# Side-chain replacements in a minibinder against an ABM domain-containing protein

The target is an ABM domain-containing protein from Actinomycetes.

Target sequence: MSSGSGNMFSVYGQMTALPGRRDELIVLLLAGFRAGGDDSGLLHYSINTAFDDPDTIWLTQLWRDKDAHDETTRSERVAAVSRQVPPLLARQPDGAYGHTVHVGGRLTNG

Starting binder sequence: SALEQIEEAFEEFEEVMEEYMREIREVIRRLREGGEEGEEREELEEELEDLIRAAIMYPYLFMWELRPMLADLEQ

All structures and effects on binding described here come from computational prediction rather than measurement.

## V27A and M63R

Predicted binding is essentially unchanged in this mutant. Binder position 27, in the first helix, has no steady target contact as valine or alanine. In the second helix, M63 also lacks one, whereas the long, polar R63 hydrogen-bonds to target Q92. The new bond brings no evident net benefit, and the starting design remains the parent sequence.

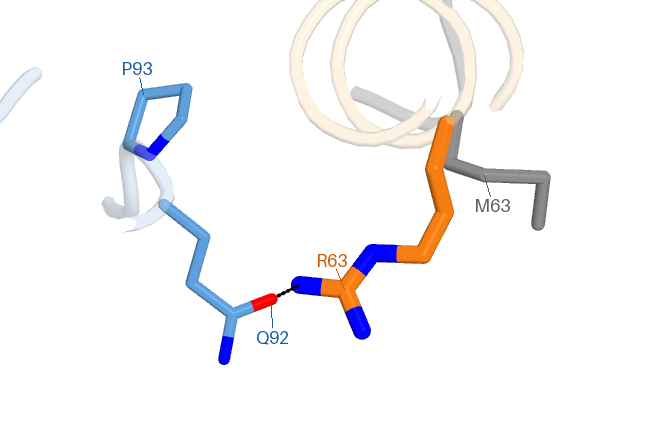
M63R beside target Q92 and P93, with the old side chain gray, the new one orange and target residues blue. Throughout, dashed lines are the polar contacts of just the one model drawn; the text counts only contacts that most of the models share.

## Y20F and W64F

These replacements are predicted to weaken binding. Binder Y20, in the first helix, only grazes target R83. W64, in the second, lies against the target strand from D94 to Y97 and hydrogen-bonds to Y97. Phenylalanine removes a side-chain hydrogen-bond donor at each position, but the mutant cannot be placed reliably on the target, so the cause is uncertain. Neither replacement is kept.

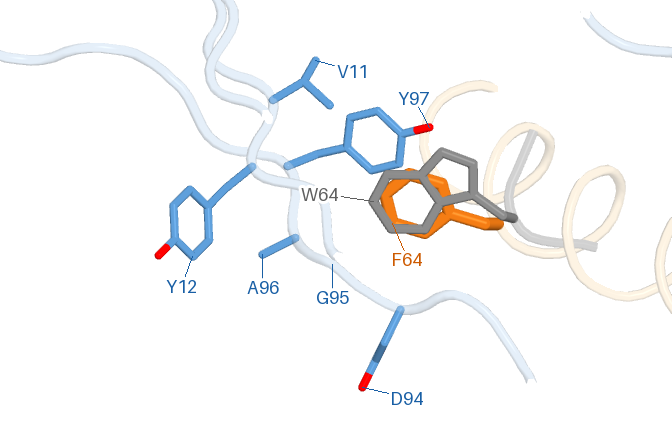
W64F with target V11, Y12 and the strand from D94 to Y97.

## W64F and R67F

Predicted binding is greatly reduced, and the pair is discarded. Binder W64 and R67, about a helical turn apart, both rest on target Y97. Two phenylalanines preserve bulk but give up the indole NH and the positive charge. With no dependable model of the complex, their effects cannot be separated.

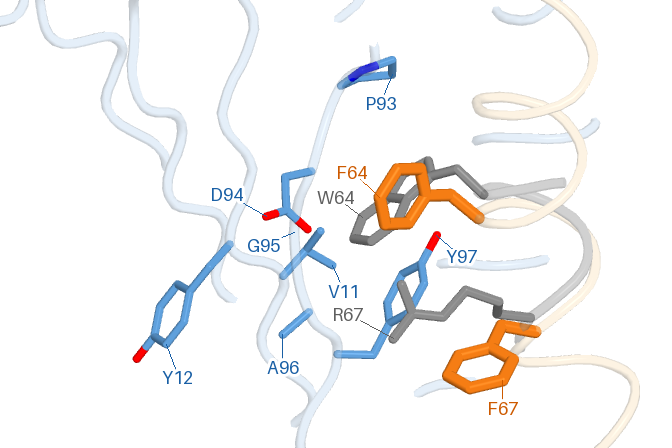
W64F and R67F near target V11, Y12 and P93 through Y97.

## E12D and Y60W

This mutant is predicted to bind more weakly than the parent sequence, which stays. Binder E12, in the first helix, forms salt bridges with target R74 and R83, while Y60, in the second, leans on target Q92. Aspartate may be too short to reach the arginines, or tryptophan too broad for its site; the mutant's position is too uncertain to tell.

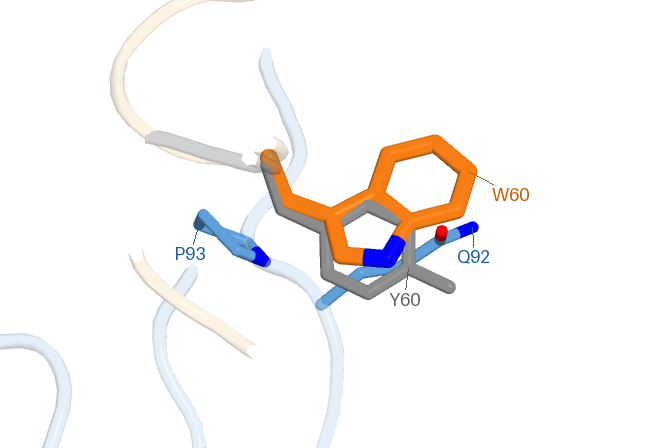
Y60W next to target Q92 and P93.

## E12R and M57F

Predicted binding is reduced, so both replacements are dropped. Arginine at binder position 12 puts a positive charge where glutamate paired with target arginines. M57, in the second helix, fits against target P86, L89 and R91, where a rigid ring may adapt less well than flexible methionine. Both explanations are inferences, since no clear binding arrangement emerges.

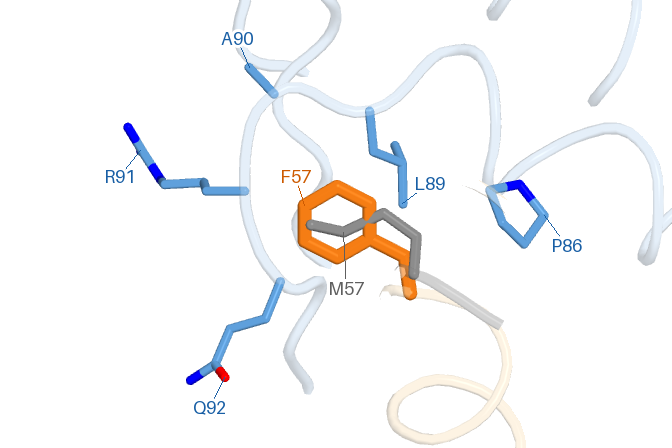
M57F beside target P86 and the loop from L89 to Q92.

## M57R and P68L

Together these are predicted to weaken binding severely, and neither is retained. R57 would bring charge to a largely nonpolar contact, close to target R91. Binder P68, late in the second helix, touches target Y97 and makes a backbone hydrogen bond with target K66; leucine could alter that local geometry. The modelling leaves the mutant's contacts unresolved.

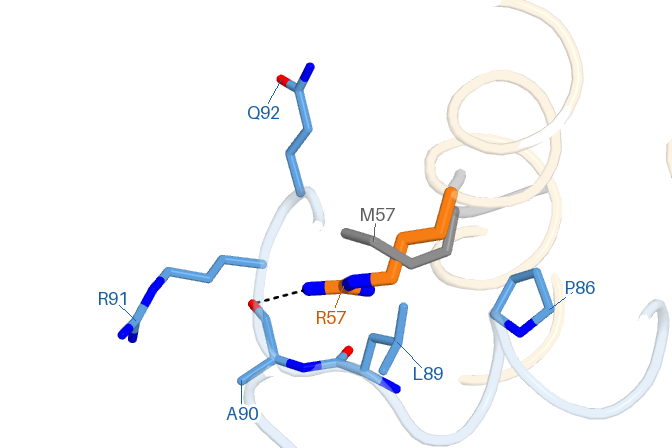
M57R with target P86, L89, A90, R91 and Q92.

## Y60W and D72S

A large reduction in predicted binding rules out this pair. Binder D72, near the end of the second helix, forms a salt bridge with target K66, though it also lies near the like-charged target D70. Serine removes both attraction and repulsion. The complex is poorly defined, and the bulkier W60, at the contact with target Q92, may share responsibility.

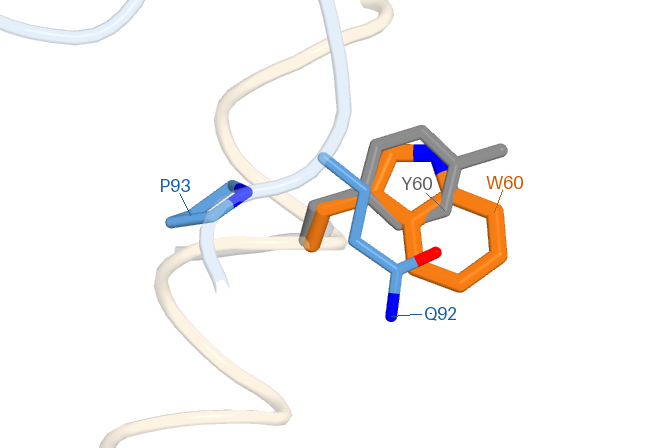
Y60W alongside target Q92 and P93.

## E8H, A54R, Y60D and R67L

Predicted binding is sharply reduced, and the parent sequence stands. Binder E8 only brushes target R74, but A54 sits against target P87, where arginine may not fit. Y60D removes the ring that meets target Q92, and R67L shortens the side chain lying on target Y97. No trustworthy structure is available to distinguish these possibilities.

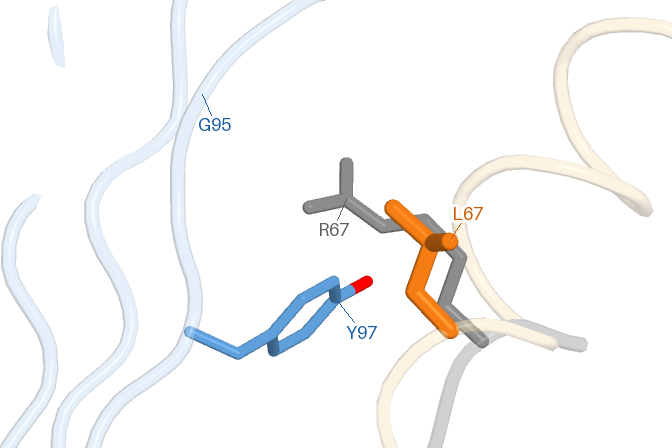
R67L near target G95 and Y97.

## E12G and R53F

This mutant is predicted to bind far more weakly and is set aside. Glycine forfeits binder E12's salt bridges and tends to destabilize helices. R53, in the second helix, lies against target L18 and P87. Phenylalanine might seem suited to those nonpolar neighbors, but the pair yields no convincing complex in which to judge it.

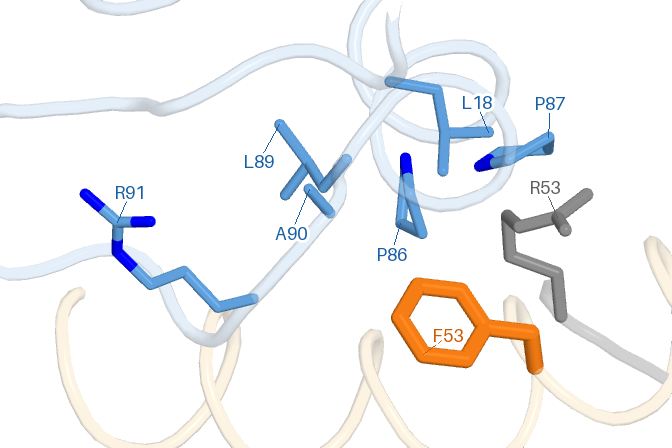
R53F among target L18, P86, P87 and L89 through R91.

## A9E and R67V

The two replacements reduce predicted binding and are not adopted. Binder A9, in the first helix, makes only glancing contact with target R74, to which glutamate could offer an opposite charge. Valine at 67, however, is short and favors helices less than arginine, so it may lose the contact with target Y97. Where the mutant sits remains unclear.

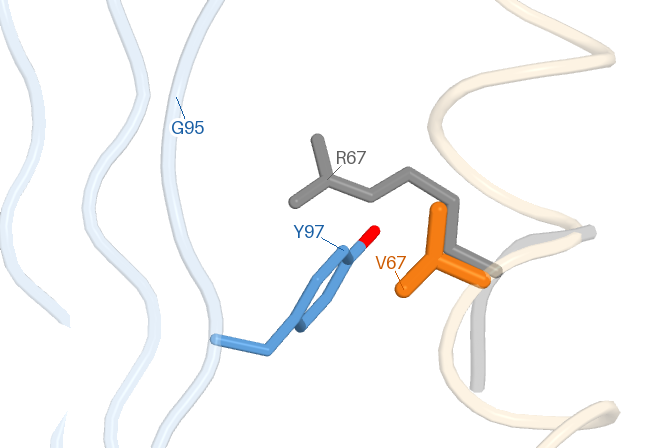
R67V beside target G95 and Y97.

## E46Q, M63R, W64F and E65Q

Predicted binding is improved, and this mutant becomes the parent sequence. All these replacements lie in the binder's second helix. F64 keeps the packing on target D94, G95 and Y97 and the backbone hydrogen bond to Y97. It loses tryptophan's other bond to Y97 and its contact with target A96, but reaches target V11.

Binder R63 again hydrogen-bonds to target Q92, and R67 gains a salt bridge with target D94 and a hydrogen bond to the target G95 backbone. E46Q and E65Q remove negative charges that have little or no target contact. The smaller ring may let R67 approach the strand, but W64F also appears in mutants with reduced predicted binding, so the credit belongs to the combination.

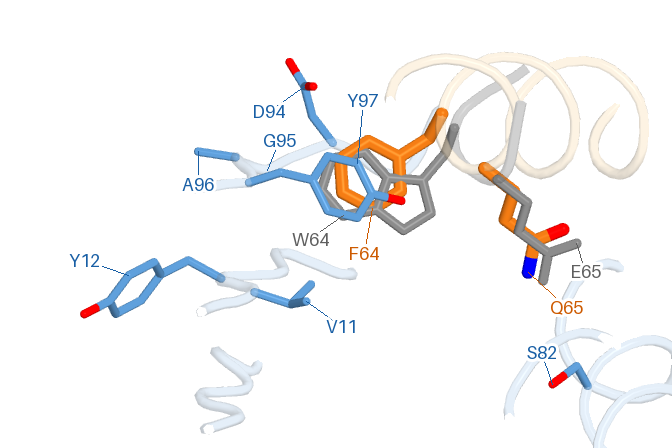
W64F and E65Q with target V11, Y12, S82 and D94 through Y97.

## F64W and D72S

This pair is predicted to weaken binding and is not carried forward. Restoring tryptophan enlarges the binder ring next to target V11 and the D94–Y97 strand, while serine removes the salt bridge to target K66. Either could matter, as the mutant has no well-supported placement.

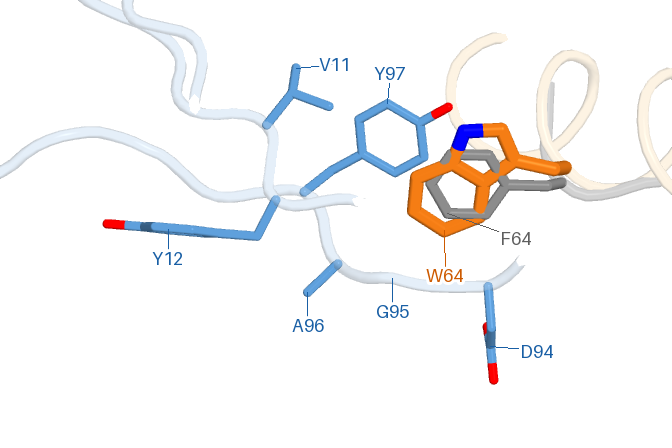
F64W against target V11, Y12 and D94 through Y97.

## D50E, Y58R, Y60Q and Q65E

Predicted binding is much reduced, leaving the parent sequence in place. Binder D50 and Q65 scarcely meet the target. Y58, however, covers target P86, and Y60 now lies against target Q92 and P93. Aromatic rings stack well on proline, so losing both tyrosines is a plausible cause, although the mutant's own contacts cannot be established.

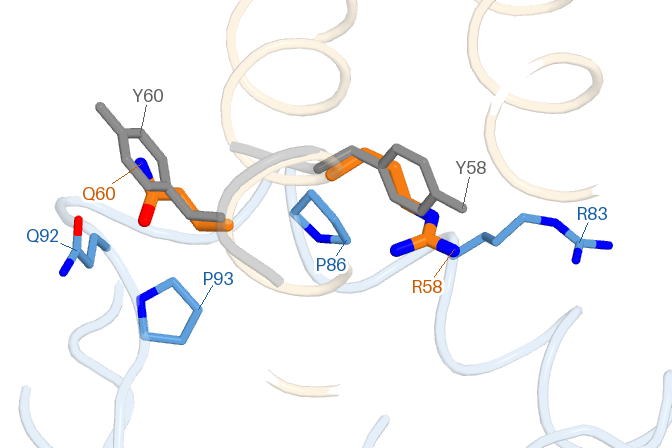
Y60Q and Y58R near target R83, P86, Q92 and P93, with the mutant laid onto the earlier design's pose.

## A54E, I56L, F64W and D72S

The predicted weakening is large, and the mutant is rejected. F64W and D72S alone give a smaller loss, which points to the added replacements. Binder I56 has no steady target contact, whereas A54E puts a larger, charged group against nonpolar target P87. That makes A54E the likelier contributor, though no reliable complex confirms it.

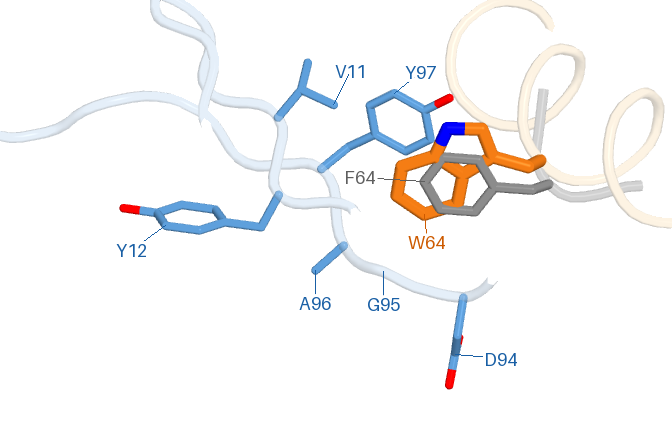
F64W near target V11, Y12, D94, G95, A96 and Y97.

## F64N and R67Y

These replacements are predicted to weaken binding greatly, and both are discarded. Small, polar asparagine cannot cover the target strands as binder F64 does, and tyrosine cannot reproduce R67's salt bridge to target D94. The binder's anchorage here is probably disrupted, and its orientation is left undetermined.

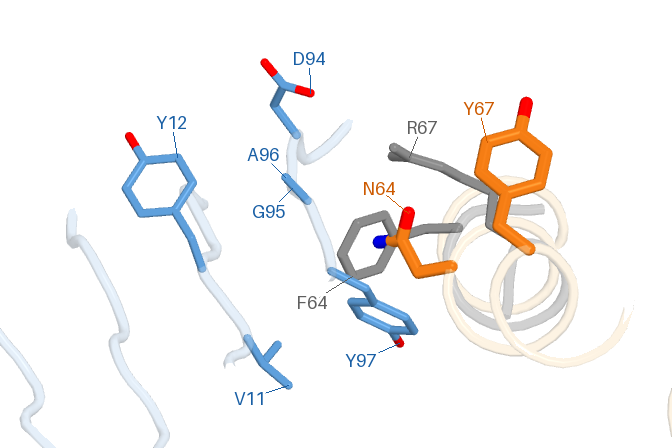
F64N and R67Y with target V11, Y12 and D94 through Y97.

## R25E and V27A

Predicted binding improves, and both replacements join the parent sequence. Neither position, in the binder's first helix, touches the target steadily before or after, so contacts do not explain the gain. V27A also appears in the earlier mutant with unchanged predicted binding, so R25E or the surrounding sequence may matter.

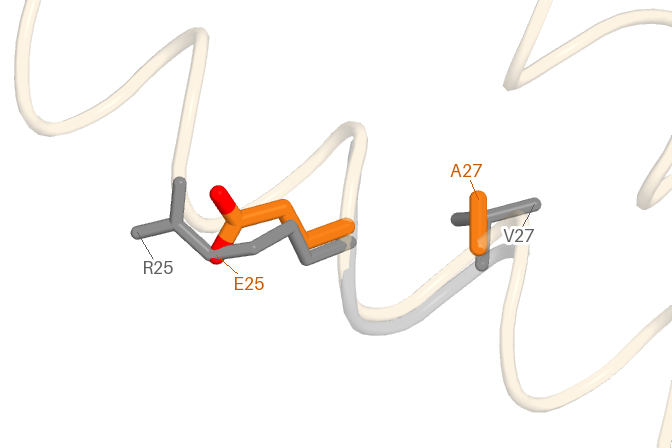
R25E and V27A, with no target residue close enough to be drawn.

## Q5M, V16Y, L61F and F64Y

This mutant shows a steep reduction in predicted binding and is dropped. Binder Q5 is only marginally in contact with target R74. V16 meets target R83, L61 fits against target P86 and P93, and F64 lies on the strands. Enlarging all of these could crowd the interface, but no credible complex identifies a particular clash.

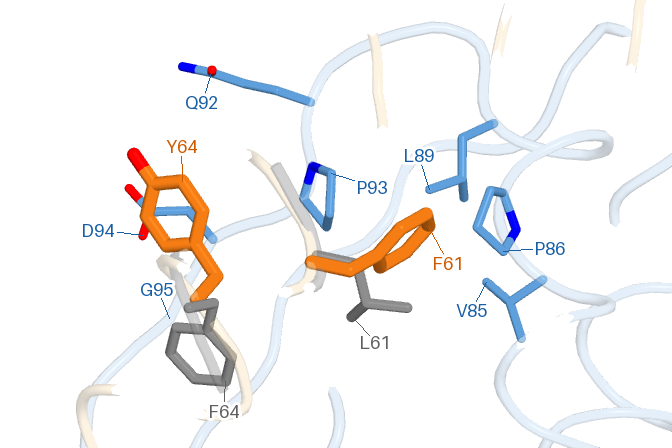
F64Y and L61F near target V85, P86, L89 and Q92 through G95, with the mutant laid onto the earlier design's pose.

## L44A and P59A

The pair is predicted to strengthen binding and gives the new parent sequence. Both positions lie in the binder's second helix, without steady target contact in either form. Elsewhere, binder Q5 gains packing on target R74 and M57 on target Q92, while R53 loses its contact with target P87 and a hydrogen bond to the target L89 backbone. Replacing a mid-helix proline may regularize the helix and adjust its fit, but L44A could contribute too.

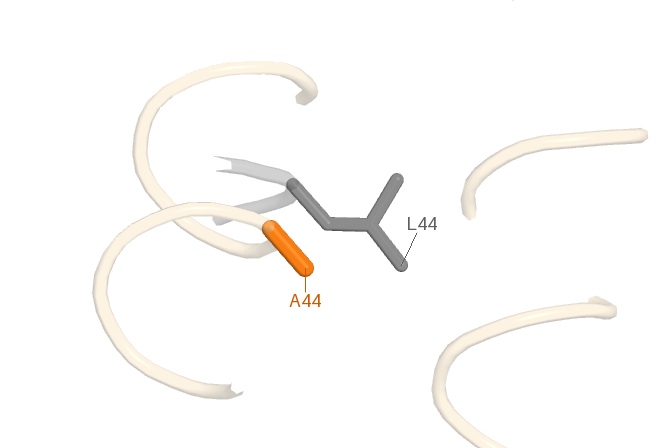
L44A, with the old binder laid onto the new pose and no target residue close enough to be drawn.

## Q5E, E36D, F64W and R67S

Predicted binding is reduced, and the parent sequence is retained. Binder E5 turns a hydrogen bond with target R74 into a salt bridge, and loop position 36 stays out of contact. W64 regains the extra hydrogen bond to target Y97 and touches target G13 instead of V11. S67 still meets Y97 but loses arginine's bond to the target G95 backbone. The changes along the strands may outweigh the new polar interactions.

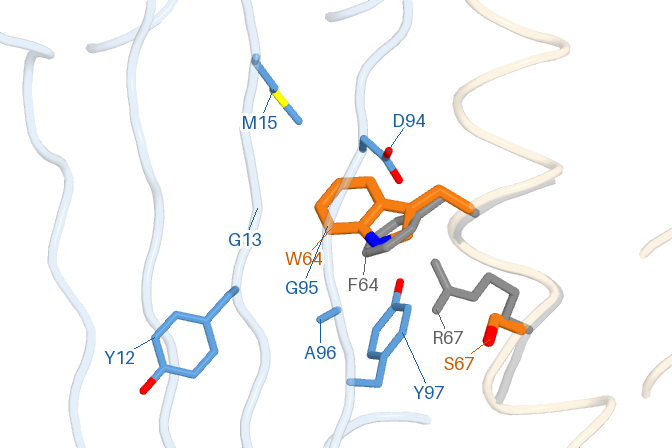
F64W and R67S with target Y12, G13, M15 and D94 through Y97.

## The final design

The best design carries R25E, V27A, L44A, E46Q, P59A, M63R, W64F and E65Q. Its predicted binding is greatly improved over the start, and its interface is modelled with confidence.

Final binder sequence: SALEQIEEAFEEFEEVMEEYMREIEEAIRRLREGGEEGEEREEAEQELEDLIRAAIMYAYLFRFQLRPMLADLEQ

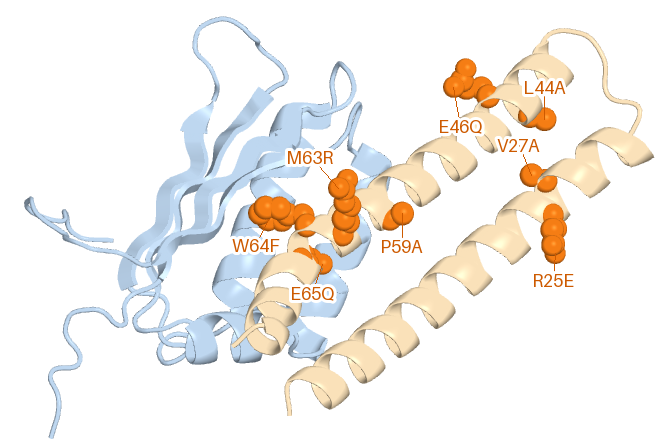
The whole final complex, with the target pale blue, the binder pale orange and side chains that differ from the start as orange spheres.

## What the predictions favor

The binder's second helix carries most of the interface. Against the target's P86–P93 stretch, the predictions favor a small residue at binder position 54, flexible nonpolar side chains at 57 and 61, and tyrosines at 58 and 60, with R53 reaching target L18. At the target strands they favor phenylalanine at 64, in its final sequence context, and arginine at 67, which bonds to target G95 and joins binder P68 on target Y97.

Polar contacts flank this core: binder Q5 with target R74, E12 with target R83, and D72 with target K66. Away from the interface, the favored sequence has alanine instead of proline at binder position 59.

The changes to avoid are charged or bulkier residues against the target prolines, loss of the acids at binder positions 12 and 72, and replacement of binder R67. Every mutant carries several replacements, so these preferences are inferred from combinations, and an added hydrogen bond or salt bridge does not guarantee better predicted binding.